Researcher: The target is an Actinomycetota FixH family protein, possibly a single domain of it: MVVSEPDPAYDVELQDIPSTRVIAYRLAVTRNGEPVTGAQVCLSADMTGMSAMGVTDDAVEVDTGIYEVAVRFAMAGPWDGTVLVSEGGAEPIAVPLSFDVSR

The starting nanobody, numbered sequentially along its chain, is: EVQLVESGGGVVQPGGSLRLSCVASRIDQSRIVMAWYRQTPGNQRDWLATIYGERFLFYADSVKGRFTVSRDNAKNTVYLQMNSLRPEDTALYYCRDGLGSYWGQGTLVTVSS

Modeller: Every structure and outcome here comes from a computed prediction, with nothing measured in a lab.

Researcher: Round one edits the binder's CDR2 with Y52R and F58Y. What do the old residues touch?

Modeller: Y52 lies against target C42, S44 and L84 and hydrogen-bonds to the backbone of S44 and T82. F58 covers target Q40, C42, L84, S86 and P92. Predicted binding is reduced, and the complex is too uncertain to read. Added polarity may suit this largely nonpolar patch poorly, but either edit could be responsible.

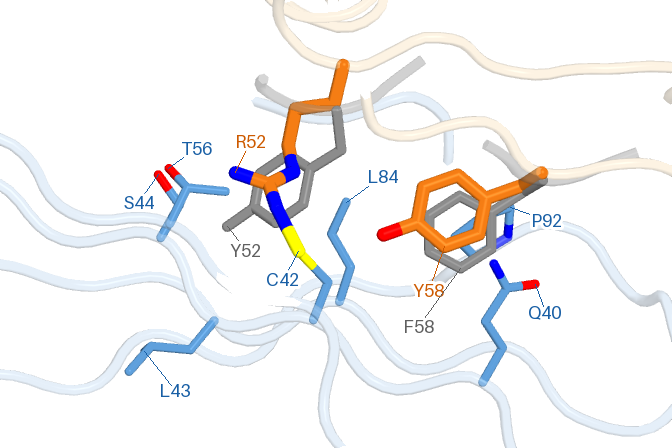
Y52R and F58Y near target C42, S44, L84 and P92, with old side chains gray, new ones orange and target residues blue. Here and below, any dashes link polar atoms that lie close in one sampled model; only those that persist from model to model count as bonds in the text.

Researcher: What about F58Y with D97W in CDR3?

Modeller: F58 has those same contacts, while D97 has no consistent partner. The pair scores below the parent, still the starting design, without a reliable placement. Both losses share F58Y, which casts suspicion on its hydroxyl without isolating it.

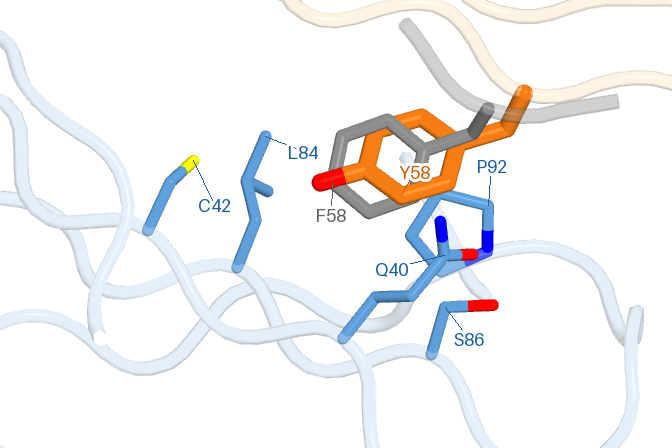
F58Y beside target Q40, C42, L84, S86 and P92.

Researcher: And Y52L alone?

Modeller: This removes the tyrosine that hydrogen-bonds to the target backbone. Computed binding goes up, making this the parent. Leucine loses those bonds, keeps target C42, S44 and L84, and adds T56. A compact hydrophobic fit seems to matter more here than the hydrogen bonds.

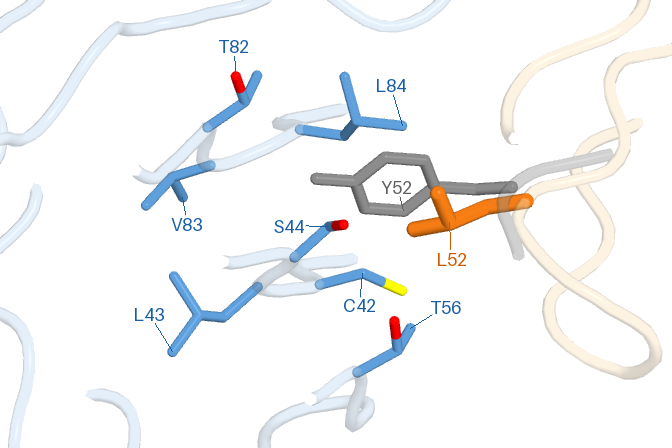
Y52L among target C42, S44, T56, T82 and L84.

Researcher: Next come F56Y in CDR2 and R96T in CDR3.

Modeller: F56 rests on target C42, T56, D57 and D58, and R96 on target V2. Predicted binding is much weaker. With no dependable structure, the contacts can't tell us which edit matters.

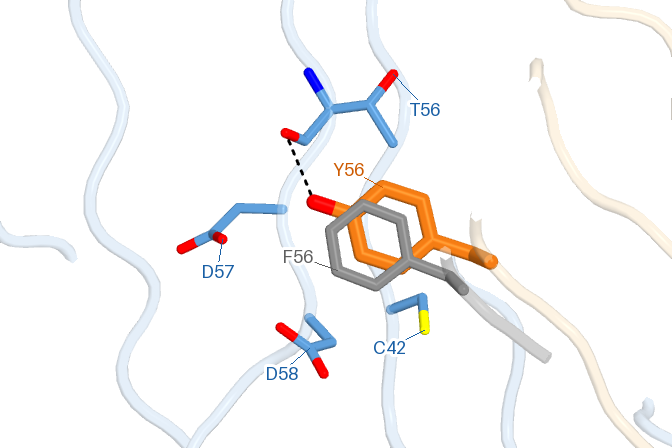
F56Y beside target C42, T56, D57 and D58.

Researcher: What does R96F do by itself?

Modeller: It replaces the arginine lying against target V2, and is expected to reduce affinity. The binder's placement is uncertain, but arginine's charge may be useful against this acidic target.

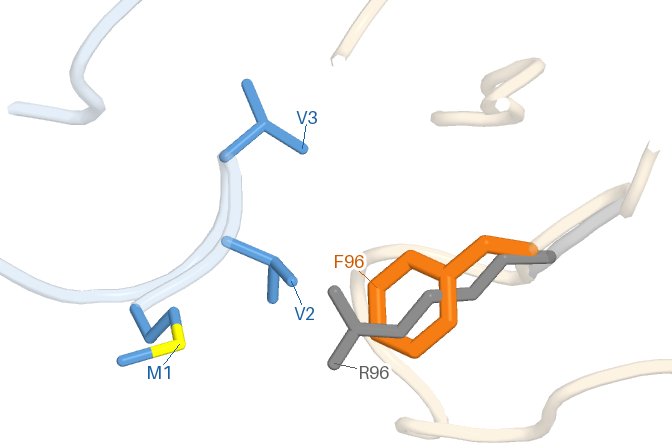
R96F near target M1, V2 and V3.

Researcher: How about T50Y in CDR2 with G98L in CDR3?

Modeller: T50 touches target P92, and G98 makes a backbone-to-backbone hydrogen bond with target V3. Computed binding goes down sharply, leaving no trustworthy arrangement. Both edits add bulk at the interface, so crowding is plausible, though neither is isolated.

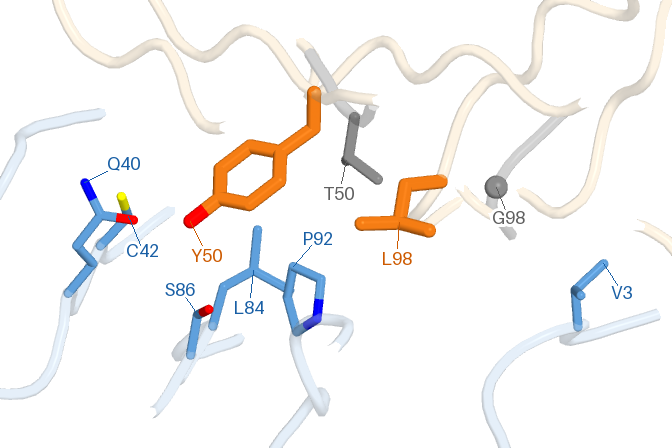
T50Y and G98L with target V3, L84 and P92.

Researcher: Now F58V, together with L99S in CDR3.

Modeller: F58 spans the target patch from Q40 to P92, while L99 only grazes target V2. Predicted binding is improved, and both edits are kept. V58 retains target Q40, S86 and P92 but leaves C42 and L84, and S99 has no stable contact. Binder R31 gains a hydrogen bond to the target's S51 backbone, W47 reaches target G89, and R55 forms a salt bridge with target D57, while binder F56 leaves T56 and D57. Smaller side chains may let the binder settle differently, but the credit belongs to the pair.

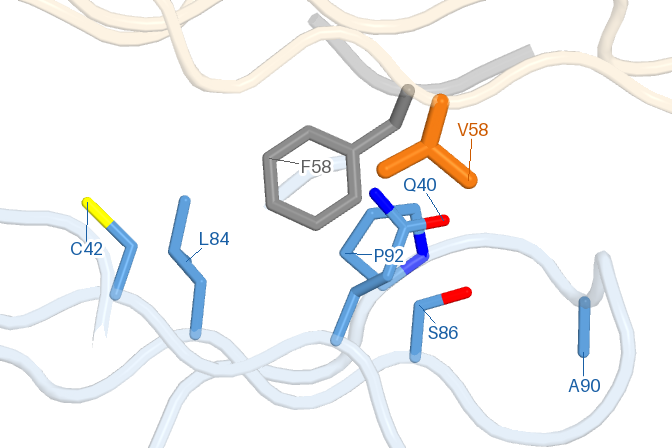
F58V near target Q40, C42, L84, S86 and P92.

Researcher: What happens with G98R?

Modeller: In this parent, G98 just brushes target V3 and S4. The edit is expected to enhance affinity and is carried forward. R98's backbone hydrogen-bonds with target S4, including its backbone, and the side chain bonds to the backbone of target P92. Binder L52 also picks up target C42. Arginine probably helps by bridging the target's N-terminal segment and the loop around P92.

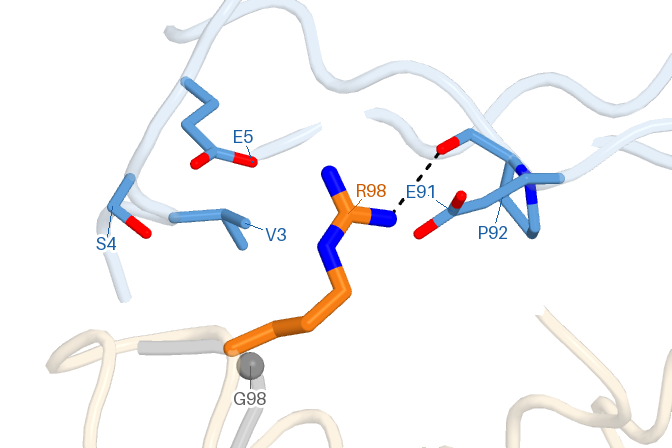
G98R with target V3, S4, E5, E91 and P92.

Researcher: Suppose F56Y comes with G100T in CDR3.

Modeller: F56 now sits against target Q40, V41, C42, D58, L84 and P92, and G100 has no regular contact. This scores far below the parent. Y56 keeps that packing and adds a hydrogen bond to the Q40 backbone, while T100 finds no partner. However, binder R96 loses a salt bridge with target E5, and R98 loses its bonds to S4. Replacing the flexible glycine may distort CDR3, though G100T isn't tested alone.

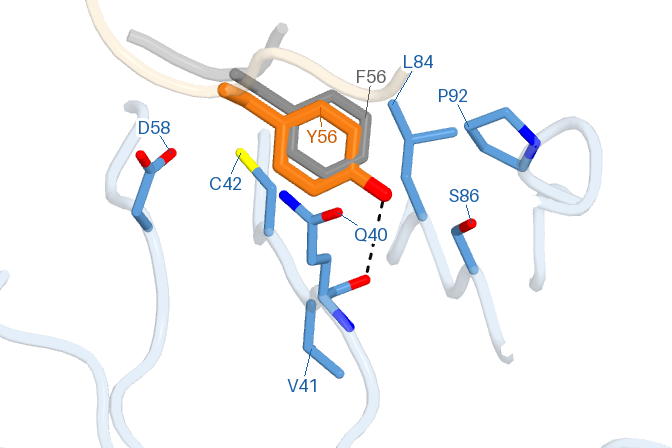
F56Y among target Q40, V41, C42, D58, L84 and P92.

Researcher: And I32S in CDR1 with R55S in CDR2?

Modeller: Both old contacts are faint, I32 with target M1 and R55 with target D57 and D58. Predicted binding is stronger, so this becomes the parent. S55 hydrogen-bonds to target D58, S32 still only skims M1, and binder V33 gains contact with M1. A short hydroxyl side chain may meet D58 more readily than a long, mobile arginine, but either edit could supply the gain.

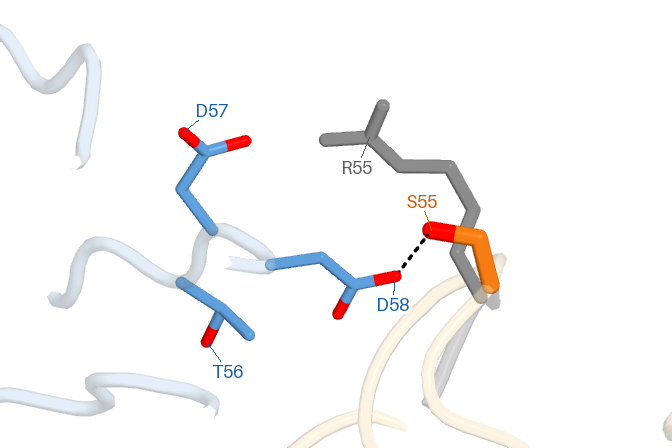
R55S beside target T56, D57 and D58.

Researcher: What does V58N give?

Modeller: V58 leans on target S86 and P92. With asparagine, computed binding goes down. N58 keeps P92 and hydrogen-bonds to target Q40 and S86, and binder L52 gains S44. But binder L57 loses its backbone bond to Q40, and R98 leaves target V3. The new bonds probably don't repay the cost of burying a polar amide.

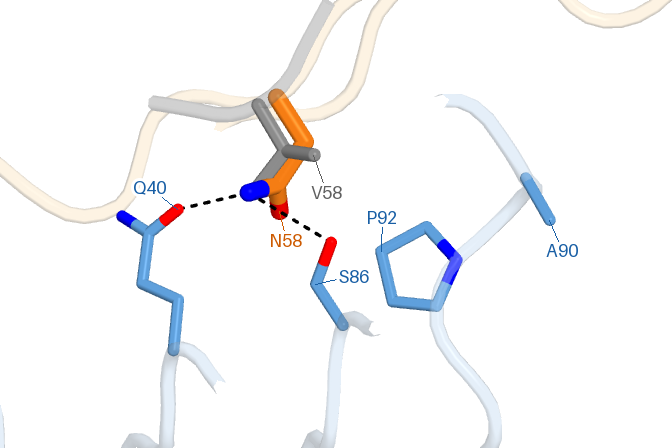
V58N near target Q40, S86, A90 and P92.

Researcher: Then L52F with S99E?

Modeller: L52 contacts target M1, C42, T56 and L84, and S99 now touches M1 too. Predicted binding is greatly reduced. F52 trades M1 for S44, and E99 has no lasting contact. Binder R31 leaves target A52, and R98 loses V3 and its backbone-to-backbone bond with S4. The ring may be too bulky, or glutamate unwelcome near an acidic target, and this round can't separate the two.

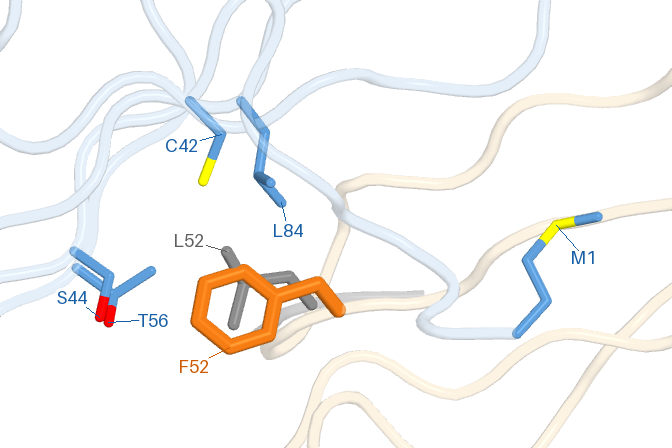
L52F among target M1, C42, S44, T56 and L84.

Researcher: What about V33L in CDR1 with F56Y?

Modeller: V33 nestles against target M1, V3 and L84. F56 covers target Q40, V41, C42, L84 and P92, with its backbone bonded to D58. Predicted binding is essentially unchanged, and the parent stays. L33 keeps the same partners and Y56 again bonds to the Q40 backbone, while binder L52 loses C42. Tyrosine looks tolerable here, suggesting that R96T and G100T drove the earlier drops, although the parents differ.

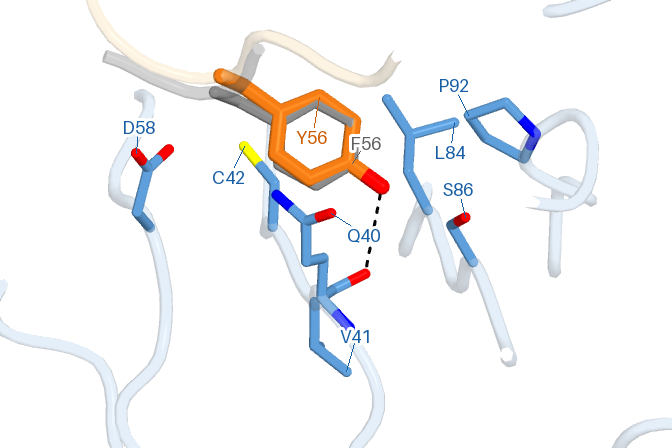
F56Y with target Q40, V41, C42, D58, L84 and P92.

Researcher: How does R98M fare?

Modeller: In this parent, R98 touches target V3, bonds to S4 and the P92 backbone, and forms a salt bridge with E91. Methionine scores below it. M98 lies against V3 and S4 without any of those polar links, and binder S99 loses target M1. A long side chain apparently can't substitute for the charged tip.

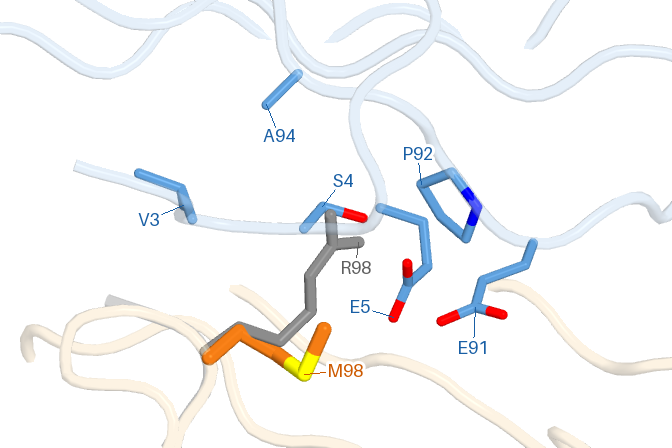
R98M near target V3, S4, E91 and P92.

Researcher: And R96H?

Modeller: R96 makes only a glancing contact with target S4 here. Predicted binding is weaker with histidine. H96 has no consistent partner, binder V33 loses target M1, and R98's backbone bonds to S4 disappear. Since threonine and phenylalanine also appear in lower-scoring designs, arginine may support the shape of CDR3 or supply useful charge.

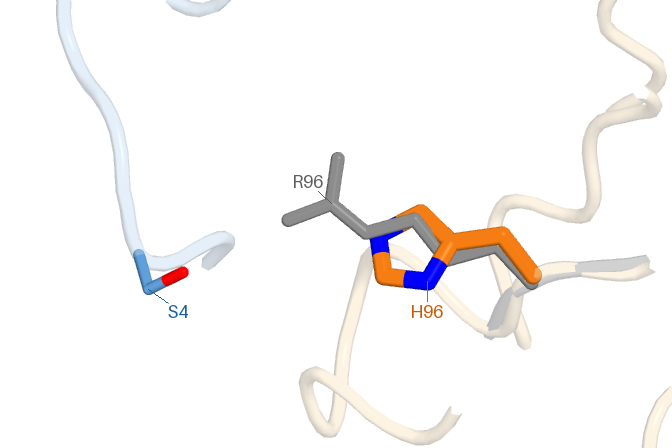
R96H beside target S4.

Researcher: What about R98F?

Modeller: This replaces the arginine linking target V3 and S4 to E91 and P92. It is expected to reduce affinity. F98 only packs against V3 and S4, and binder V33 and S99 both lose target M1. As with methionine, nonpolar contact seems a poor exchange for the salt bridge and hydrogen bonds.

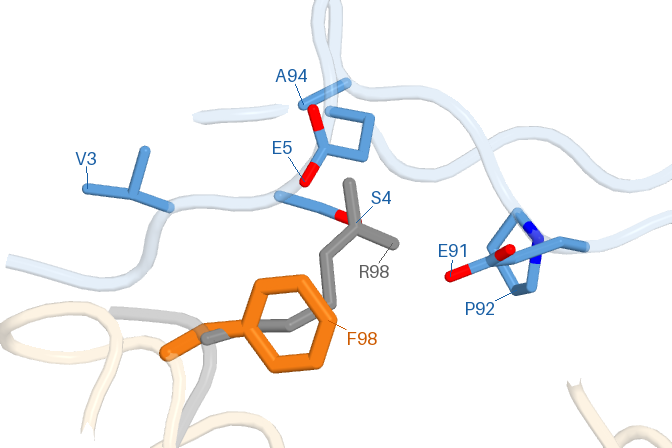
R98F near target V3, S4, E91 and P92.

Researcher: What does V58I do?

Modeller: It adds a carbon to the valine touching target S86 and P92. The design scores about level with the parent, which is retained. I58 also reaches target Q40 and G89. Binder R31 shifts from target S51 and A52 to S44, A45 and G54, while L52 loses T56. These exchanges may cancel out, and either branched side chain seems to fit.

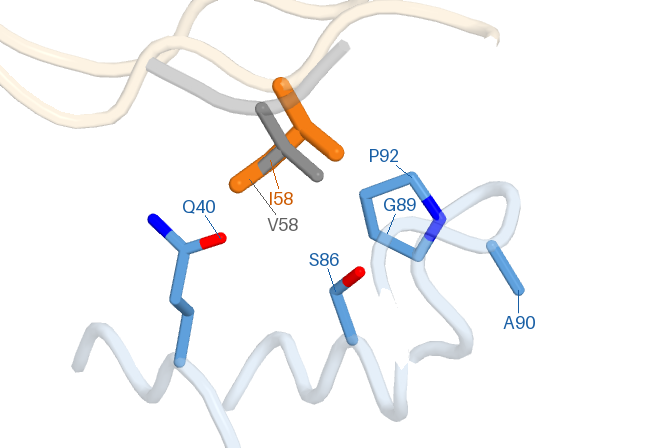
V58I among target Q40, S86, G89 and P92.

Researcher: And V33R with S99T?

Modeller: V33 touches target M1, V3 and L84, and S99 touches M1. Computed binding goes down steeply. R33 keeps only L84, T99 makes no stable contact, and binder R98 loses its hydrogen bonds to target S4 and P92. A charge in this hydrophobic cluster may dislodge the target's N-terminus, though threonine could contribute.

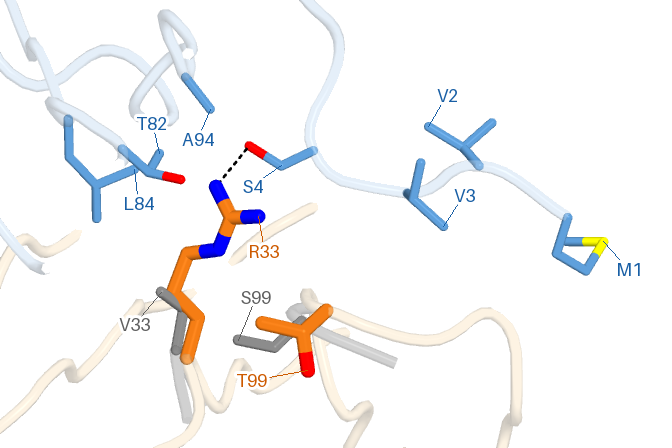
V33R and S99T with target M1, V3, S4 and L84.

Researcher: Which design is best overall?

Modeller: The one from round ten, carrying I32S, Y52L, R55S, F58V, G98R and L99S. It scores far above the start, with a confidently predicted interface: EVQLVESGGGVVQPGGSLRLSCVASRIDQSRSVMAWYRQTPGNQRDWLATILGESFLVYADSVKGRFTVSRDNAKNTVYLQMNSLRPEDTALYYCRDRSGSYWGQGTLVTVSS

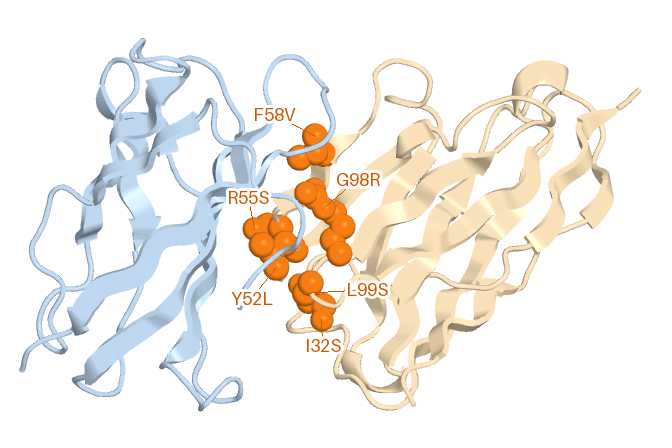
The final complex, with the target pale blue, the binder pale orange and side chains that differ from the start as orange spheres.

Researcher: What does this target want from a binder?

Modeller: The predictions favor hydrophobic cover over target C42, L84 and P92, with leucine at binder position 52, an aromatic ring at 56, and valine or isoleucine at 58. Binder position 33 suits valine or leucine against target M1, V3 and L84. Binder Y37, W47 and T50 hold the target loop from G89 to P92, L57's backbone bonds to target Q40, and R31 meets target S51 and A52. Of those, only T50 is edited, and only in a pair.

The clearest polar preference is arginine at binder position 98, linking target S4 to E91 and P92. Keeping R96 is also favored despite its faint contact. Serines at 32, 55 and 99 belong to improved designs, with S55 bonding to target D58, but none is tested alone.

The predictions argue against asparagine at 58, methionine or phenylalanine at 98, and replacing R96. From paired edits only, they also discourage tyrosine at 50 or 58, arginine at 33 or 52, phenylalanine at 52, and enlarging S99 or G100.